Scientist: The target is a Panacea domain-containing protein from Fusobacterium nucleatum, similar to the antitoxin SocA. The site is a helical surface, and the binder is a 77-residue minibinder.

The target sequence is MIYNIFKRSVKNMEKILNVAEYIFKEYYRISGEYIDEMKLQKLLYFSQRESLAILNKPMFSENFEGWKYGPVSREVRTYFTPKDGITTNTEDIKSENKYIINNIILEYGSLAS

The starting binder is MDEEEVRRLLAEFRERVEQFDDGEAEAQRVARAFQRLIERRSRSGDFEALIRELRRQIRVMDLYFEAEGISPRRRRR

Structure prediction before any mutation:
């Protein structure tokens, strides 16, 4: 039953690389500074938690791995570069997810890692 | 006082939530979800935390309107 209720929202889930690229660009637009990978991974994690809290659904389906410096997506690590962001093709994300991510950037983005 | 500031900020937040265009229903739905969470937390009486949260939410909506090229409330900024 729950799976059927989320059927459309699961089909519209974001790819984590698209979310990561949005965070990279929007963080620069808001702060004037390039985000580093550790902070990017942290904001990705917080964005997923906020989506679950606010919308009762995940923003993306990809999992984080436990790592000694916190949760890490290997895919994001593979494609992320300083100053250029995600180095493979990405697509725009849905407006509801932009709203959530902007909230996360403003709350946590000025903090060191 | 802090309680009056919370009331004032909450009114400003509510007003902005209602000013999303029809084509932006998804973003408005998220804004309403944040509104419900703030109103639930207001029962705690921690007015300093509420003021910080409300100011952040107002800024999030204003940044969203700027990014979309929307200036729906020219009388208020």
């Amino acid at each position: 039953m729950i799976y059927n209720i989320f059927k459309r929202s699961v089909k519209n889930m974001e790819k984590i690389l698209n979310v990561a690229e949005y965070i990279f660009k929007e963080y620069y637009r808001i702060s004037g500074e390039y985000i580093d990978e550790m902070k990017l991974q942290k904001l990705l994690y917080f964005s997923q938690r906020e989506s679950l809290a606010i919308l009762n659904k995940p923003m993306f389906s990809e999992n984080f791995e436990g790592w000694k410096y916190g949760p890490v997506s290997r895919e994001v690590r593979t494609y992320f570069t300083p100053k250029d962001g995600i180095t493979t093709n990405t697509e725009d994300i849905k407006s509801e997810n932009k709203y959530i991510i902007n909230n996360i950037i403003l709350e946590y983005g000025s903090l060191a890692s | 006082m802090d309680e009056e500031e919370v009331r004032r900020l909450l009114a400003e937040f509510r007003e902005r939530v209602e000013q999303f265009d029809d084509g932006e229903a998804e973003a408005q739905r998220v804004a309403r979800a944040f509104q419900r969470l703030i109103e639930r937390r207001s029962r705690s009486g921690d007015f300093e935390a509420l003021i910080r949260e409300l100011r952040r939410q107002i800024r999030v909506m204003d940044l969203y309107f700027e990014a979309e090229g929307i200036s729906p409330r020219r009388r208020r900024r």

Colleague: All structures and binding outcomes here come from computation, with no experimental measurement behind them.

Scientist: What does R56E do? Binder R56, in helix 3, hydrogen-bonds to target N103, lies against L106 and forms a salt bridge with E107.

Colleague: Predicted affinity is lower, and the variant has no reliable pose. Glutamate probably replaces attraction to target E107 with repulsion.

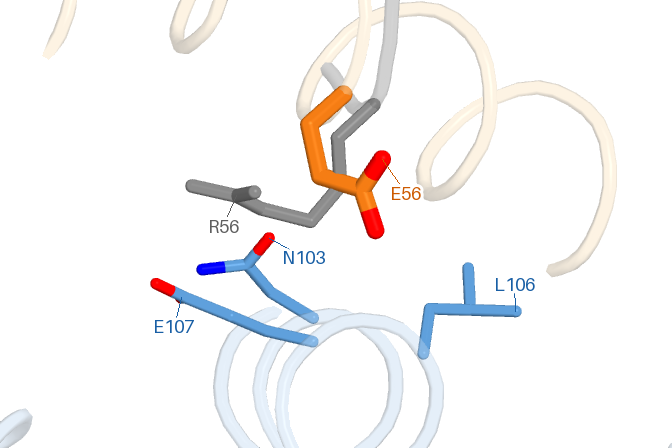
R56E near target N103, L106 and E107, with the old side chain gray, the new one orange and target residues blue. The close-ups each come from a single predicted structure, whose polar contacts are dashed; the text goes by what most predictions agree on, which may be fewer bonds.

Scientist: What about F20A? This binder loop residue rests on target Y99.

Colleague: The modelled interface deteriorates, and the binder's placement is uncertain. Losing the ring may remove support for Y99 or for the loop itself.

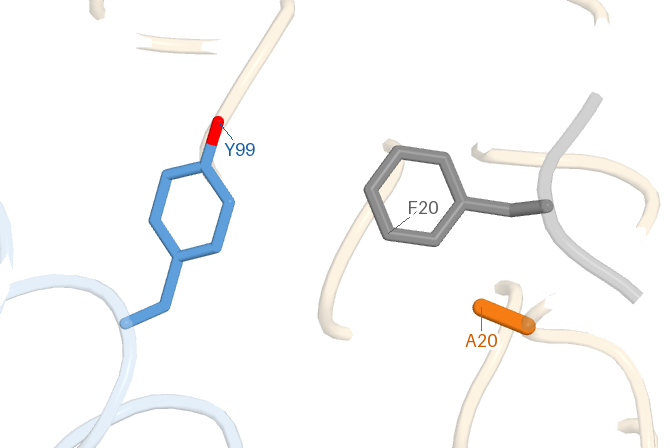
F20A beside target Y99.

Scientist: Binder F34, in helix 2, touches target E50, I54, Y99 and N103. How does F34L fare?

Colleague: It is expected to reduce affinity. No dependable pose emerges, but leucine plausibly covers those four residues less well than a flat ring.

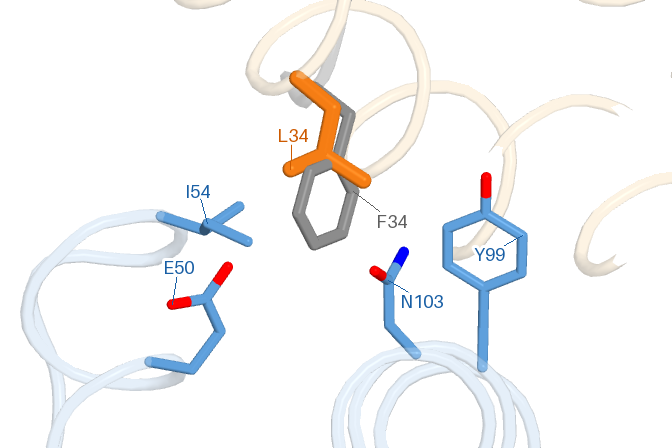
F34L with target E50, I54, Y99 and N103.

Scientist: And A27Q, where the binder's helix 2 meets target S95?

Colleague: Predicted affinity is about the same, so the parent sequence stays. Glutamine reaches target Y99 as well as S95, suggesting spare room that a flexible polar side chain fills to little advantage.

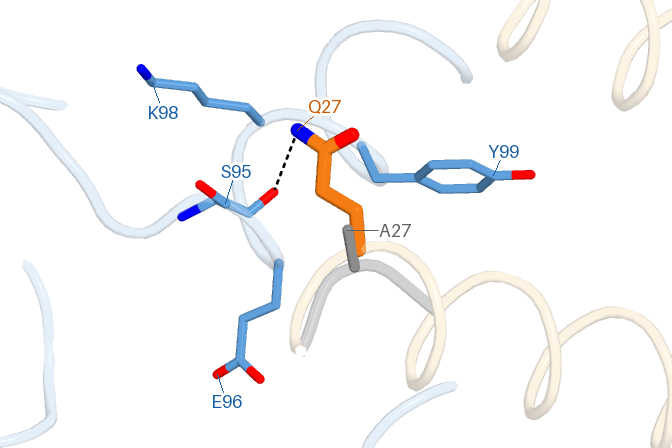
A27Q with target S95, E96, K98 and Y99.

Scientist: What if the binder's loop contact with target Y99 changes through F20L?

Colleague: Expected affinity holds roughly level, although the pose is uncertain, and the substitution is not kept. Since leucine is tolerated and alanine is not, hydrophobic bulk may matter more here than aromaticity.

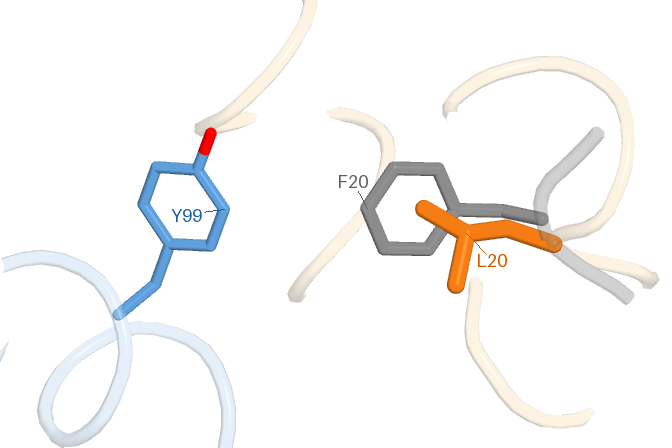
F20L beside target Y99.

Scientist: How about R56M with Q57L? Both original binder residues hydrogen-bond to target N103, and R56 also meets L106 and E107.

Colleague: Predicted affinity is lower, with no trustworthy pose. Neither new side chain can supply those polar interactions, a likely cost, though their separate effects are unknown.

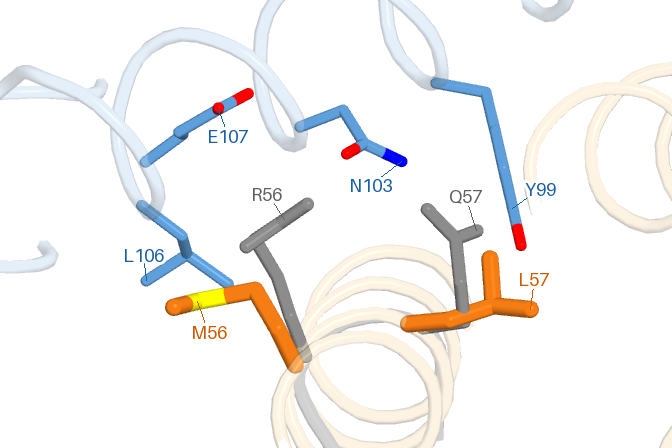
R56M and Q57L, laid onto the earlier design's pose, with target Y99, N103, L106 and E107.

Scientist: Suppose F34L is paired with R59L. Binder F34 contacts target E50, I54, Y99 and N103, while R59, in helix 3, leans on L106.

Colleague: The modelled interface deteriorates, and the pose is unresolved. F34L is unfavorable alone, so this says little about R59L.

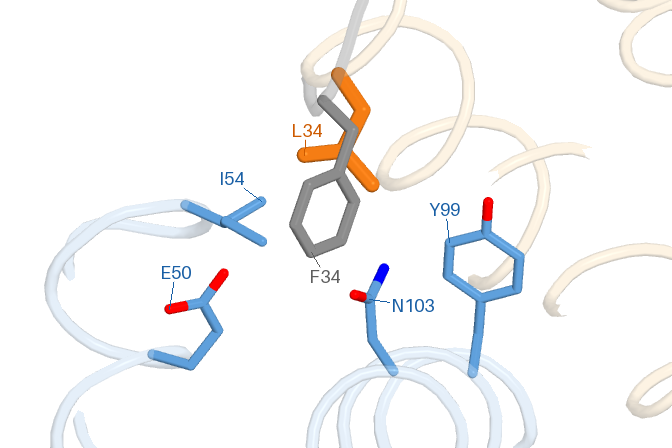
F34L amid target E50, I54, Y99 and N103.

Scientist: What happens with A27V and A67R together? Binder A27 touches target S95, and A67, in helix 3, only grazes target R29.

Colleague: Predicted affinity is much higher, and this variant becomes the parent sequence. V27 contacts target S95, E96 and Y99. R67 forms a salt bridge with target E26 and lies against R29, despite their like charges. Fuller packing and the new charge pair could both contribute, but neither substitution is isolated.

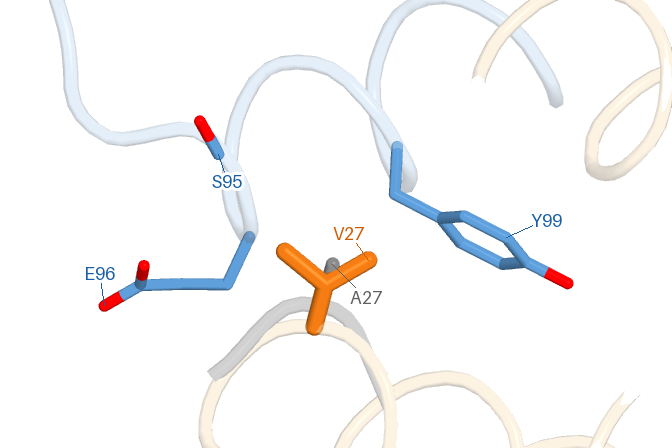
A27V with target S95, E96 and Y99.

Scientist: On that parent sequence, what does V60Y do? Binder V60, in helix 3, sits against target Y99, N102 and N103.

Colleague: It is expected to reduce affinity sharply. The variant cannot be placed with confidence; tyrosine is probably too large for a space that valine already fills.

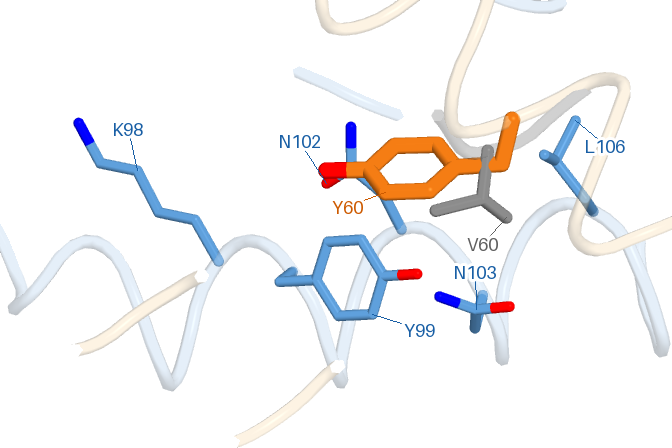
V60Y with target K98, Y99, N102, N103 and L106.

Scientist: And A31G? That binder alanine, in helix 2, touches target Y99.

Colleague: The modelled interface deteriorates greatly, leaving no reliable pose. Glycine removes the methyl group facing Y99 and tends to destabilize helices, and either effect could be responsible.

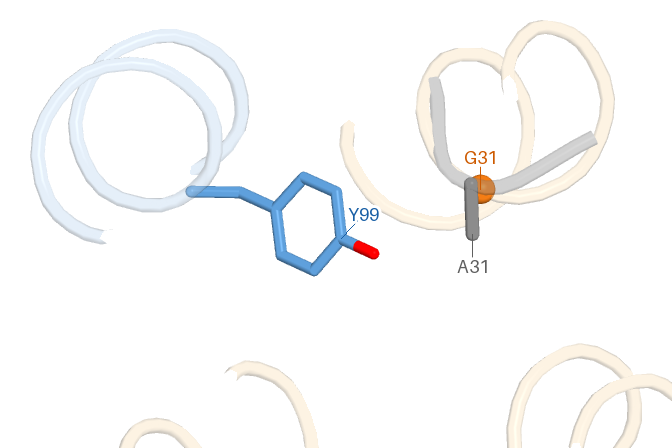
A31G beside target Y99.

Scientist: Binder V17, in helix 1, has no consistent contact with the target. What comes of V17I?

Colleague: Predicted affinity is higher, so I17 joins the parent sequence. It makes no consistent target contact either, so the contacts don't explain the gain. Better packing within the binder is one possibility.

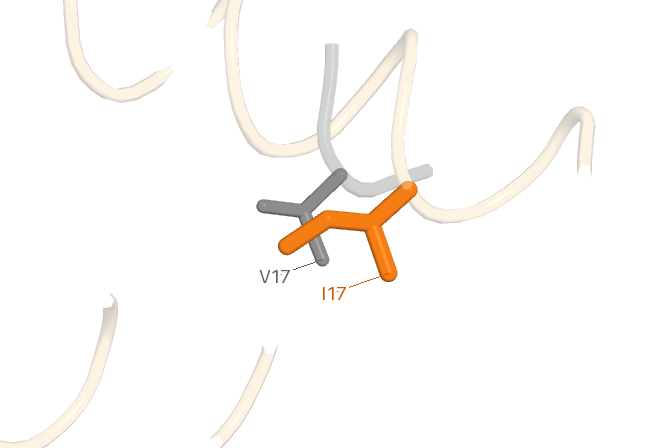
V17I, with no target residue close enough to be drawn.

Scientist: What about E68Q? Binder E68, in helix 3, forms a salt bridge with target K98.

Colleague: The modelled interface scarcely changes in quality, and E68 stays. Glutamine loses the salt bridge and just brushes target S95. That charge pair apparently adds little, perhaps because water competes for both partners.

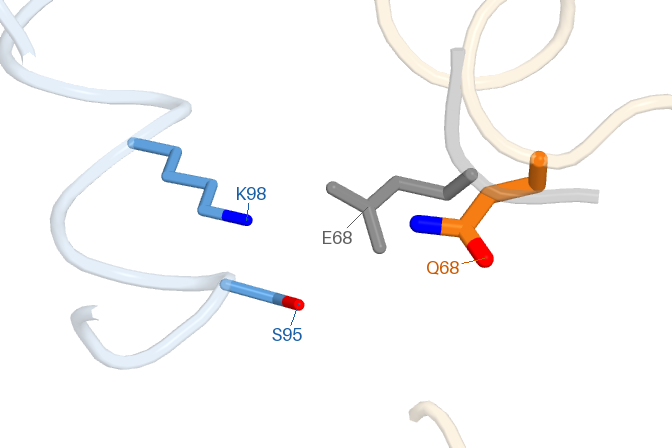
E68Q with target S95 and K98.

Scientist: How does F34Y fare, at the binder ring touching target E50, I54, Y99 and N103?

Colleague: It is expected to enhance affinity and is carried forward. Tyrosine keeps all four contacts and adds a hydrogen bond to target E50. Unlike leucine, it preserves the ring, and its hydroxyl likely accounts for the gain.

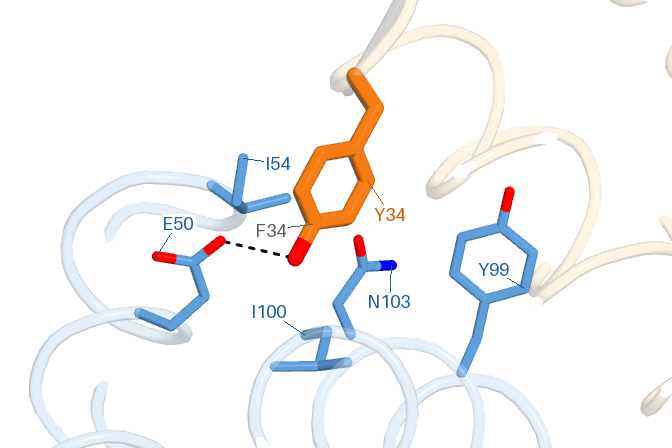
F34Y with target E50, I54, Y99, I100 and N103.

Scientist: What does R56E do in this parent sequence? Binder R56 now hydrogen-bonds to target N103 and lies along N103, L106 and E107.

Colleague: Predicted affinity is far lower. Glutamate hardly reaches those three residues. Binder V60 gains contact with target L106 and binder Y64 with Y99, but binder V27 loses target E96 and binder Q57 loses its hydrogen bond to Y99. A shorter, negative side chain near E107 seems to unsettle the wider interface.

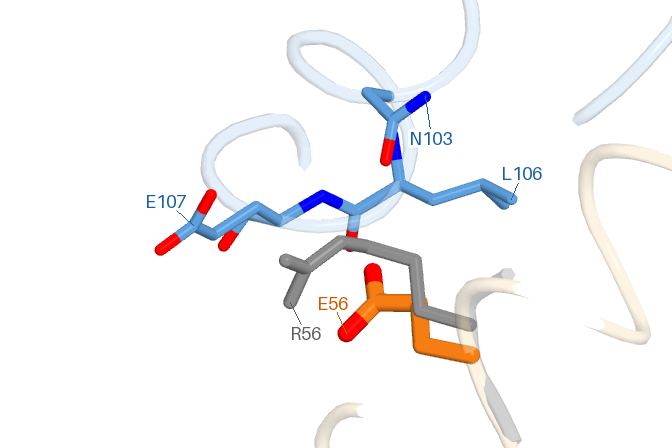
R56E with target N103, L106 and E107.

Scientist: And M61A, where the binder's helix 3 presses on target Y99?

Colleague: Expected affinity is essentially unchanged, and M61 remains. Alanine makes only faint contact with Y99. Meanwhile, binder E66 gains a salt bridge with target R29, and binder R67 approaches the like-charged target K98. The methionine may be dispensable, or the new bridge may offset its loss.

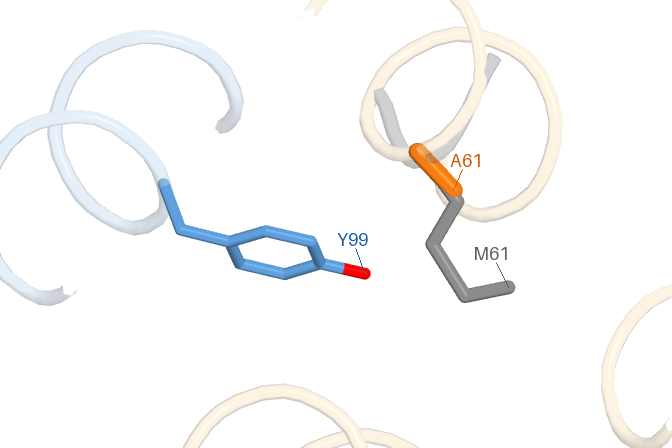
M61A beside target Y99.

Scientist: What about F20L with R55K? In this parent sequence, neither binder F20 in the loop nor R55 in helix 3 consistently touches the target.

Colleague: Predicted affinity stays about level, and neither substitution is kept. Both positions remain without lasting target contacts, while binder R67 nears target K98 and binder V27 loses target E96. Conservative changes away from the contact surface plausibly matter little.

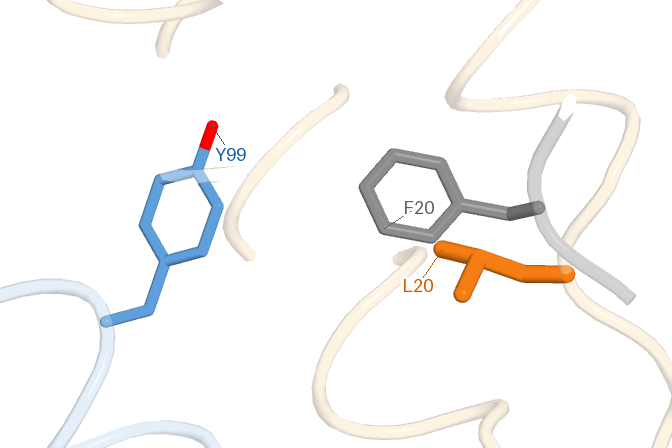
F20L with target Y99.

Scientist: Which design is best overall?

Colleague: The one carrying V17I, A27V, F34Y and A67R. Its predicted affinity is far higher than the starting binder's, and its interface is modelled with confidence.

Its sequence is MDEEEVRRLLAEFRERIEQFDDGEAEVQRVARAYQRLIERRSRSGDFEALIRELRRQIRVMDLYFEREGISPRRRRR

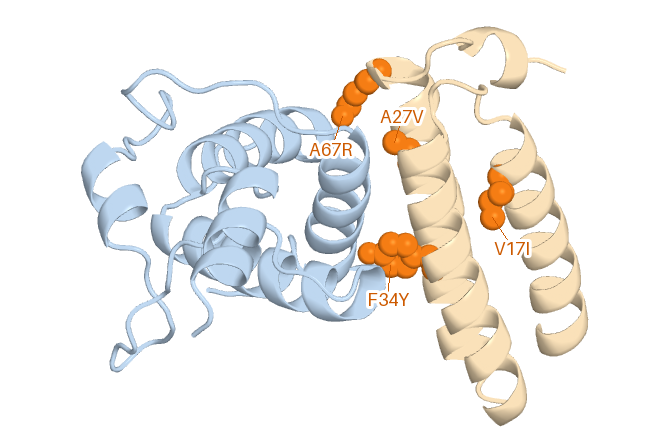
The whole final complex, with the target pale blue, the binder pale orange and side chains that differ from the start as orange spheres.

Scientist: So what does this target want from a binder?

Colleague: The predictions favor close packing around target Y99 by binder V27, V30, A31, Y34 and V60, with M61 less critical. Binder position 34 suits an aromatic ring, preferably tyrosine with its hydrogen bond to target E50. Target N103 takes hydrogen bonds from binder R56 and Q57, while binder R59 and L63 cover target L106 and I30, respectively. Valine at binder position 27 and an arginine at 67 facing target E26 are favored as a pair. Away from the interface, the binder does better in the models with isoleucine at 17 and keeps a bulky hydrophobic residue at 20.

The binder changes to avoid, by these predictions, are a negative charge at 56, hydrophobic replacements at 56 and 57 together, leucine at 34, alanine at 20, glycine at 31 and a large ring at 60.